# A nanobody interface on a bacterial Dabb family protein

An arginine on a helix of the target, a bacterial Dabb family protein, marked the site studied here, between acidic neighbours and a hydrophobic patch. The binder was a nanobody, numbered sequentially along its chain, as was the target. All structures and outcomes came from computation, and no affinity was measured.

Target: MVEHIVMFKIKRNTPADKINSMTESLHGLKNKIPALIDMHAGVNFSHRNKGFDVMLVSRFRNKEDLKIYVDHPEHRKVIEETIQPIREDLIVGDLEY

Starting nanobody: QVQLVESGGGLVQTGDSLRLSCAASGRDFNLYAMGWFRQAPGKERELVAAINDRGTRTYYADFAKGRFTISRDNAKNMLYLRMSSLKPEDTAVYYCAAYFYLAIALSEEWYKYWGQGTQVTVSS

Each variant was made from the running best, initially the starting design, and compared with it.

## CDR2 and CDR3 across the site

Phenylalanine in place of Asp53, methionine in place of Arg54 and leucine in place of Phe100 were together predicted to be harmful. No reliable pose emerged. In CDR2, Asp53 had paired with the target's Arg87 and Arg54 had hydrogen-bonded to its backbone, while Phe100 in CDR3 had rested on the target's Arg76.

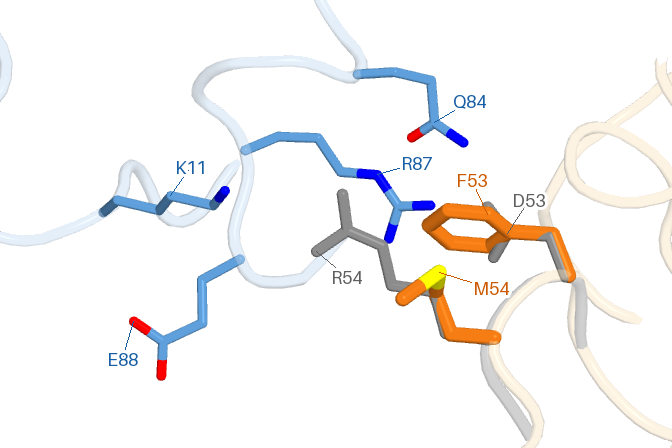
Phe53 and Met54, laid onto the earlier pose near target Gln84 and Arg87, with old side chains gray, new ones orange and target residues blue. Each close-up shows one of several predicted models, with close polar atoms joined by dashes; the text goes by what most predictions agree on, which may be fewer bonds.

Tryptophan in place of Leu102 ranked lower, leaving the pose uncertain. This CDR3 leucine had nestled among the target's Ile79, Gln84, Arg87 and Leu90, a space probably too tight for an indole.

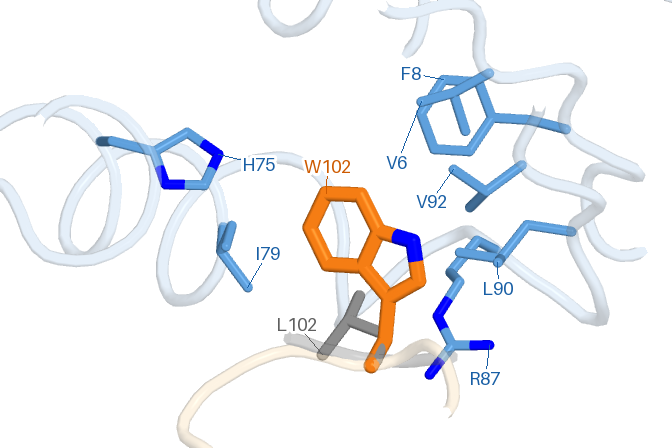
Tryptophan in place of Leu102, near target Ile79, Arg87 and Leu90.

Aspartate in place of Phe100, with glutamate in place of Trp110, was predicted to be damaging and gave no dependable pose. Acids may be poor substitutes for rings that had covered the target's Arg76, Leu66 and Lys67.

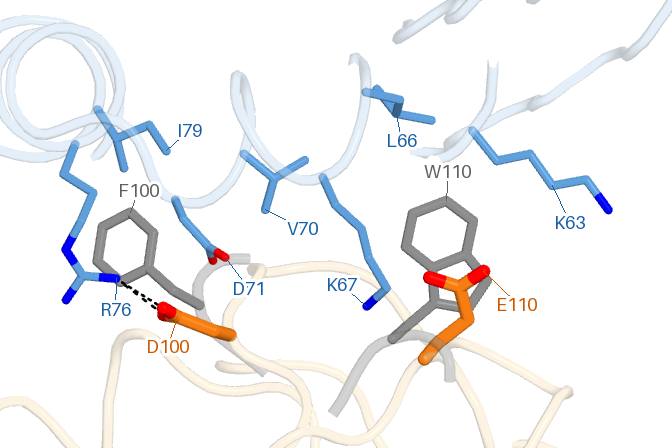
Asp100 and Glu110, near target Leu66, Lys67 and Arg76.

Lysine in place of Arg54 was predicted to be harmless, but was not kept. It lost the hydrogen bonds to the target's Gln84 and Arg87 backbone, suggesting that they were dispensable, and still held a positive charge near Arg87.

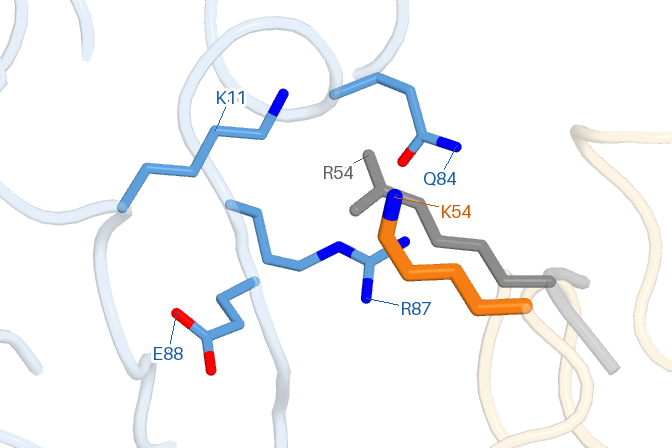
Lysine in place of Arg54, near target Gln84, Arg87 and Glu88.

Aspartate in place of Phe100, now with glutamine in place of Glu109, ranked lower. Glu109 had bonded through its backbone to the target's Lys67. Without a trustworthy pose, the two effects could not be separated.

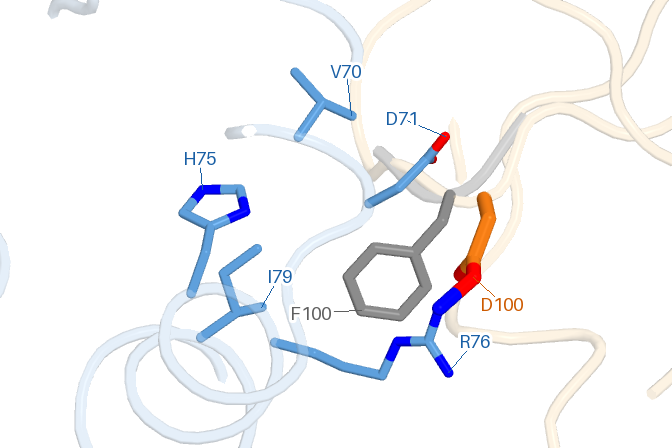
Aspartate in place of Phe100, near target Asp71, Arg76 and Ile79.

## The edges of the site

Isoleucine in place of Tyr99 and leucine in place of Glu109 were predicted to be tolerated, leaving the running best unchanged. Ile99 still touched the target's Val70, and Leu109 kept the bond to Lys67, as a backbone interaction would allow.

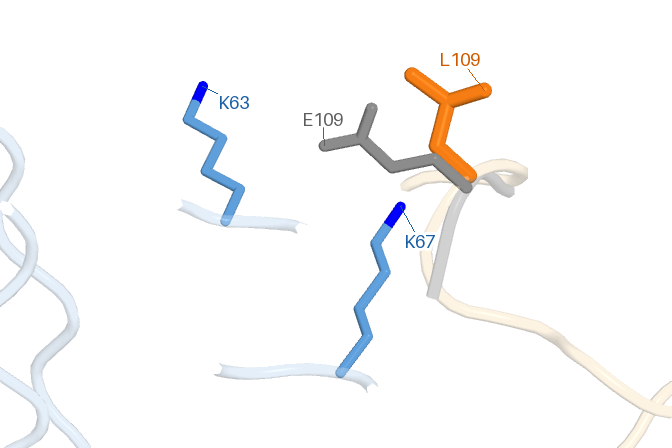
Leucine in place of Glu109, near target Lys63 and Lys67.

With asparagine in place of Arg54 and tyrosine in place of Trp110, the variant ranked about level and was set aside. Asn54 only grazed the target's Arg87, while Tyr110 preserved aromatic packing on its Lys67 but lost Leu66.

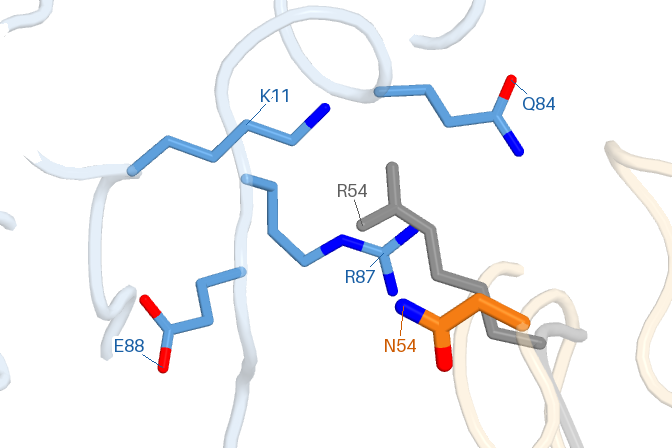
Asparagine in place of Arg54, near target Arg87 and Glu88.

Glutamine in place of Tyr32, tryptophan in place of Phe100 and phenylalanine in place of Leu102 were jointly predicted to be harmful. The pose was unresolved. The changes removed a CDR1 hydroxyl that had bonded to the target's Arg76 and enlarged two packing residues, possibly crowding the interface.

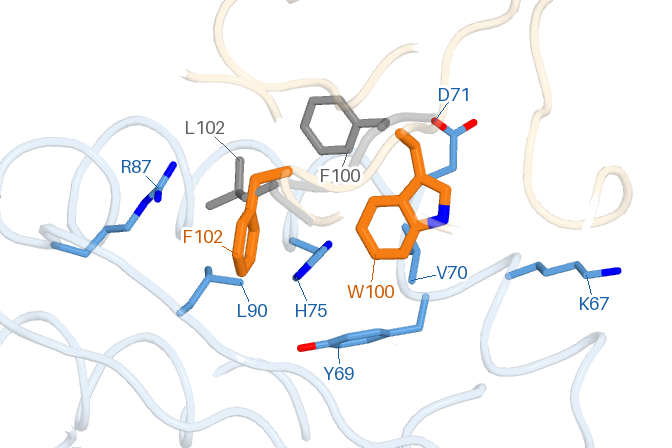
Trp100 and Phe102, laid onto the earlier pose near target Val70, His75 and Leu90.

Asparagine in place of Arg57 ranked lower and could not be docked with confidence. This CDR2 arginine had formed a salt bridge with the target's Asp89, which a short, neutral amide cannot reproduce.

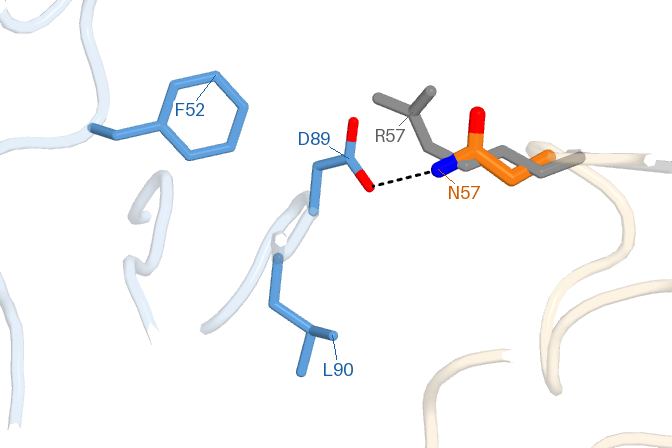
Asparagine in place of Arg57, near target Asp89.

## The helical face and the Arg87 loop

Valine in place of Phe100 was predicted to be helpful and became the running best. Packing shifted from the target's Arg76 to Asp71, and the binder's Asp28 gained a salt bridge to Arg76, although its Arg27 lost one to Glu80. The smaller residue may have fitted more easily beside the binder's bulky Tyr101.

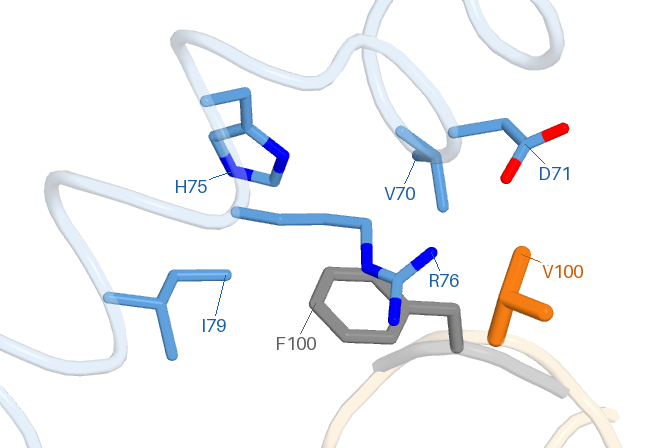
Valine in place of Phe100, near target Asp71 and Arg76.

Isoleucine in place of Arg54 ranked far lower. It scarcely met the target's Gln84, Arg87 or Glu88, and the binder's Leu102 lost contact with Gln84. A branched hydrophobe perhaps suited this polar loop badly, since lysine had shed the same backbone bonds without penalty.

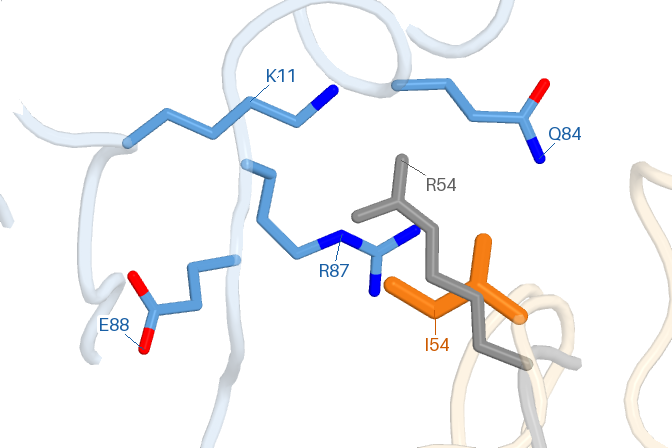
Isoleucine in place of Arg54, near target Gln84, Arg87 and Glu88.

Tyrosine in place of Asn30, phenylalanine in place of Val100 and glycine in place of Tyr101 were predicted to be advantageous, and all were carried forward. In CDR1, Tyr30 hydrogen-bonded to the target's Glu80, whereas Asn30 had only brushed Gln84. Gly101 surrendered extensive contacts, including the target's His4, His75 and Val92, but Phe100 now spanned Val70, Arg76 and Ile79. Removing one ring may have made room for the other, though no change was tested alone.

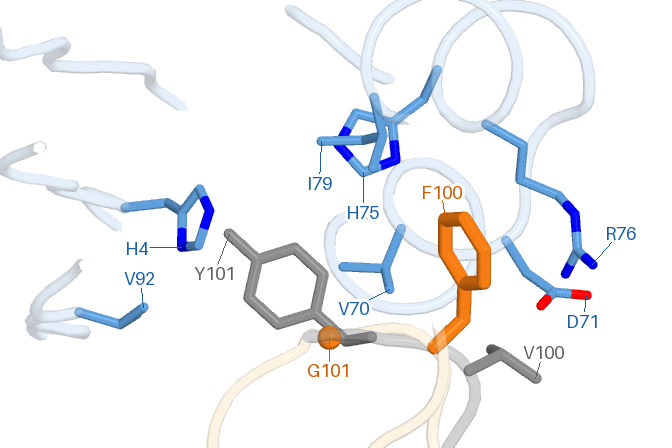
Phe100 and Gly101, near target Val70, His75, Arg76 and Ile79.

Serine in place of Arg54, with leucine in place of Tyr99, ranked far higher and became the running best. Ser54 gave up the backbone bonds but removed a positive charge near the target's Lys11 and Arg87, and the binder's Leu102 regained packing on Arg87. Leu99, like the tyrosine, hardly reached the target's Val70. Reduced repulsion without added hydrophobic bulk was a plausible explanation, but the leucine might also have contributed.

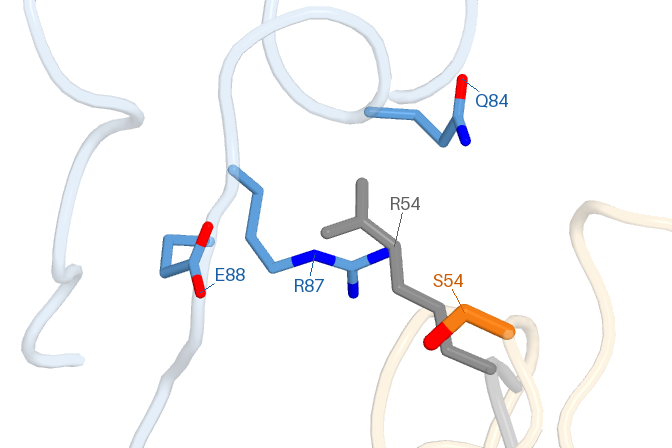
Serine in place of Arg54, near target Arg87.

Aspartate in place of Phe100 and tyrosine in place of Trp110 were predicted to be severely damaging, with no credible pose. Tyr110 had been tolerated earlier, so suspicion fell on the acid, which replaced a ring lying on the target's Arg76 and Ile79.

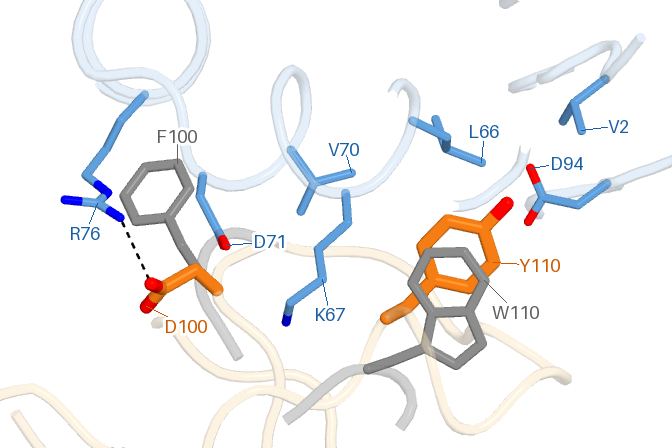
Asp100 and Tyr110, near target Leu66, Lys67 and Arg76.

## Contacts around Arg76 and along the strands

Threonine in place of Leu31 and valine in place of Tyr32 ranked far lower. Thr31 retained packing on the target's Glu80 and Gln84 and added a hydrogen bond to the latter. Val32, however, lost the bond to Arg76 and made no lasting contact, perhaps the costlier change.

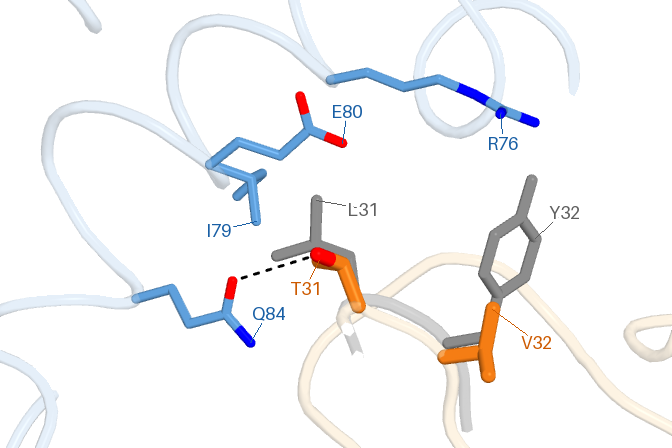
Thr31 and Val32, near target Arg76, Glu80 and Gln84.

Threonine in place of Phe100 was predicted to be very harmful. It gained hydrogen bonds to the target's Asp71 and Arg76 but lost Ile79. Polar bonds apparently could not replace hydrophobic cover here.

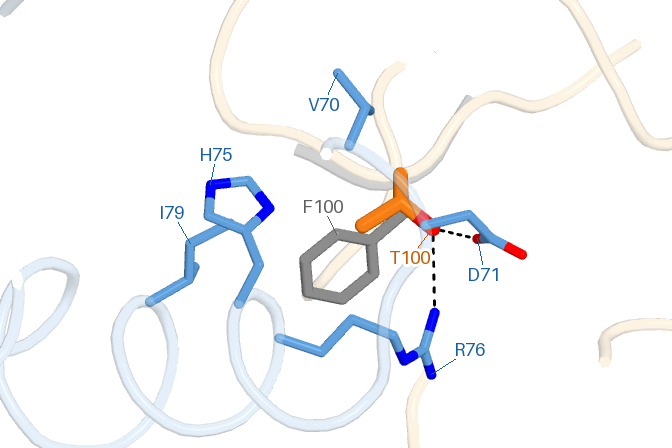
Threonine in place of Phe100, near target Asp71, Arg76 and Ile79.

Histidine in place of both Lys112 and Tyr113, at the end of CDR3, ranked far lower. His112 still touched the target's Asp71 but formed no salt bridge, and His113 lost the tyrosine's hydrogen bond to it. Short, largely neutral imidazoles seemed poor partners for this acid.

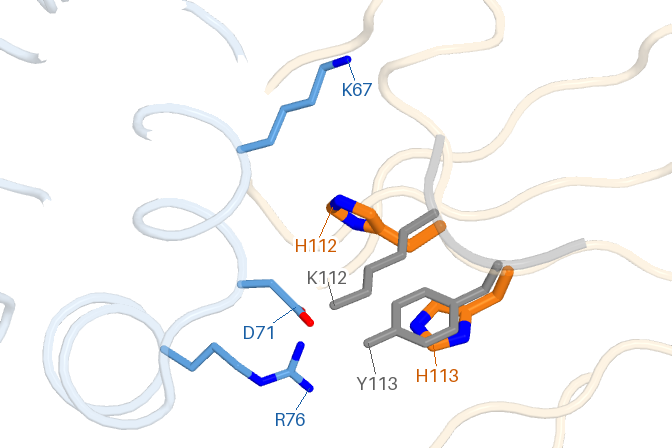
His112 and His113, near target Asp71.

Phenylalanine in place of Ala103 was predicted to be harmful. The ring packed on the target's Leu90 and Val92, which alanine had only skimmed, so the contacts did not explain the outcome.

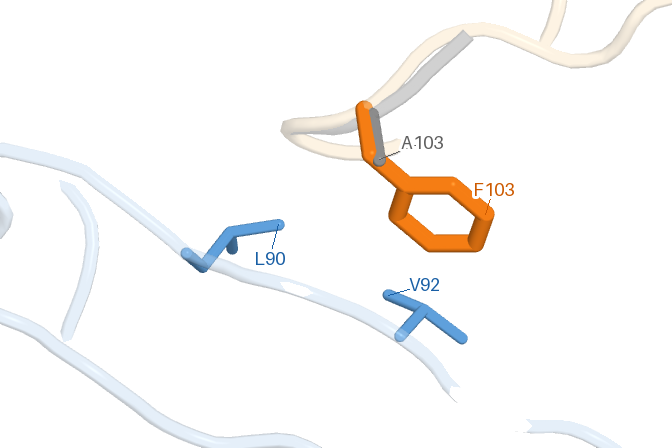
Phenylalanine in place of Ala103, near target Leu90 and Val92.

Serine in place of Ala33 and arginine in place of Ser54 ranked lower. Neither residue at position 33 held the target. Arg54 recovered backbone bonds but again brought its charge near the target's Lys11 and Arg87, consistent with repulsion outweighing them.

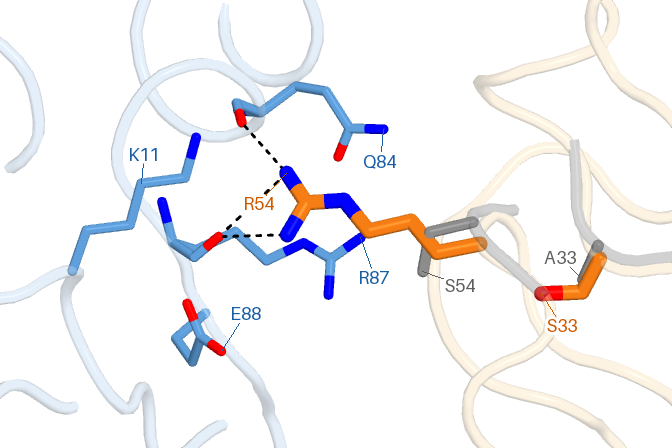
Ser33 and Arg54, with target Lys11, Gln84 and Arg87.

## What the target wants from a binder

The best design overall carried Tyr30, Ser54, Leu99 and Gly101, with Phe100 restored. It ranked far above the start and had a confidently predicted interface.

Final nanobody: QVQLVESGGGLVQTGDSLRLSCAASGRDFYLYAMGWFRQAPGKERELVAAINDSGTRTYYADFAKGRFTISRDNAKNMLYLRMSSLKPEDTAVYYCAALFGLAIALSEEWYKYWGQGTQVTVSS

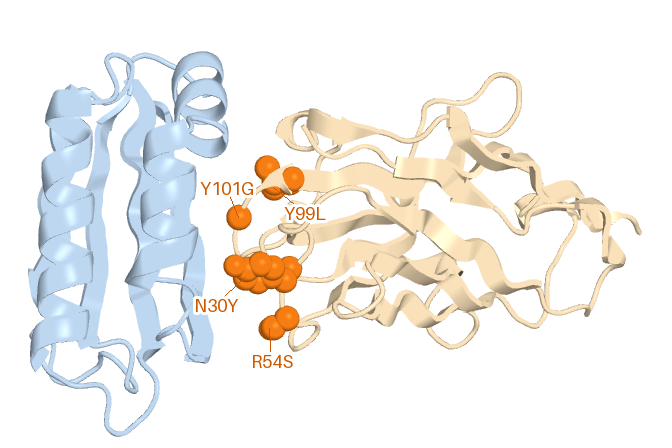
The final complex, with the target pale blue, the binder pale orange and side chains differing from the start as orange spheres.

The predictions favored a hydrophobic centre, with the binder's Leu102 against the target's Ile79 and Leu90, and Phe100 over Arg76 and Ile79. Valine ranked higher at position 100 beside Tyr101, but phenylalanine featured in the best designs, beside glycine.

Around this centre they favored complementary partners: the binder's Arg57 for the target's Asp89, Lys112 and Tyr113 for Asp71, Asp28 and Tyr32 for Arg76, Tyr30 for Glu80, and Asp53 for Arg87. An aromatic residue at position 110 and a small polar one at 54 also suited the site, though several of these preferences rested on combined changes or modelled contacts alone.

The predictions disfavored polar or acidic residues at binder position 100, large rings at 102 and 103, isoleucine at 54, and loss of the charged partners for the target's Asp71 and Asp89.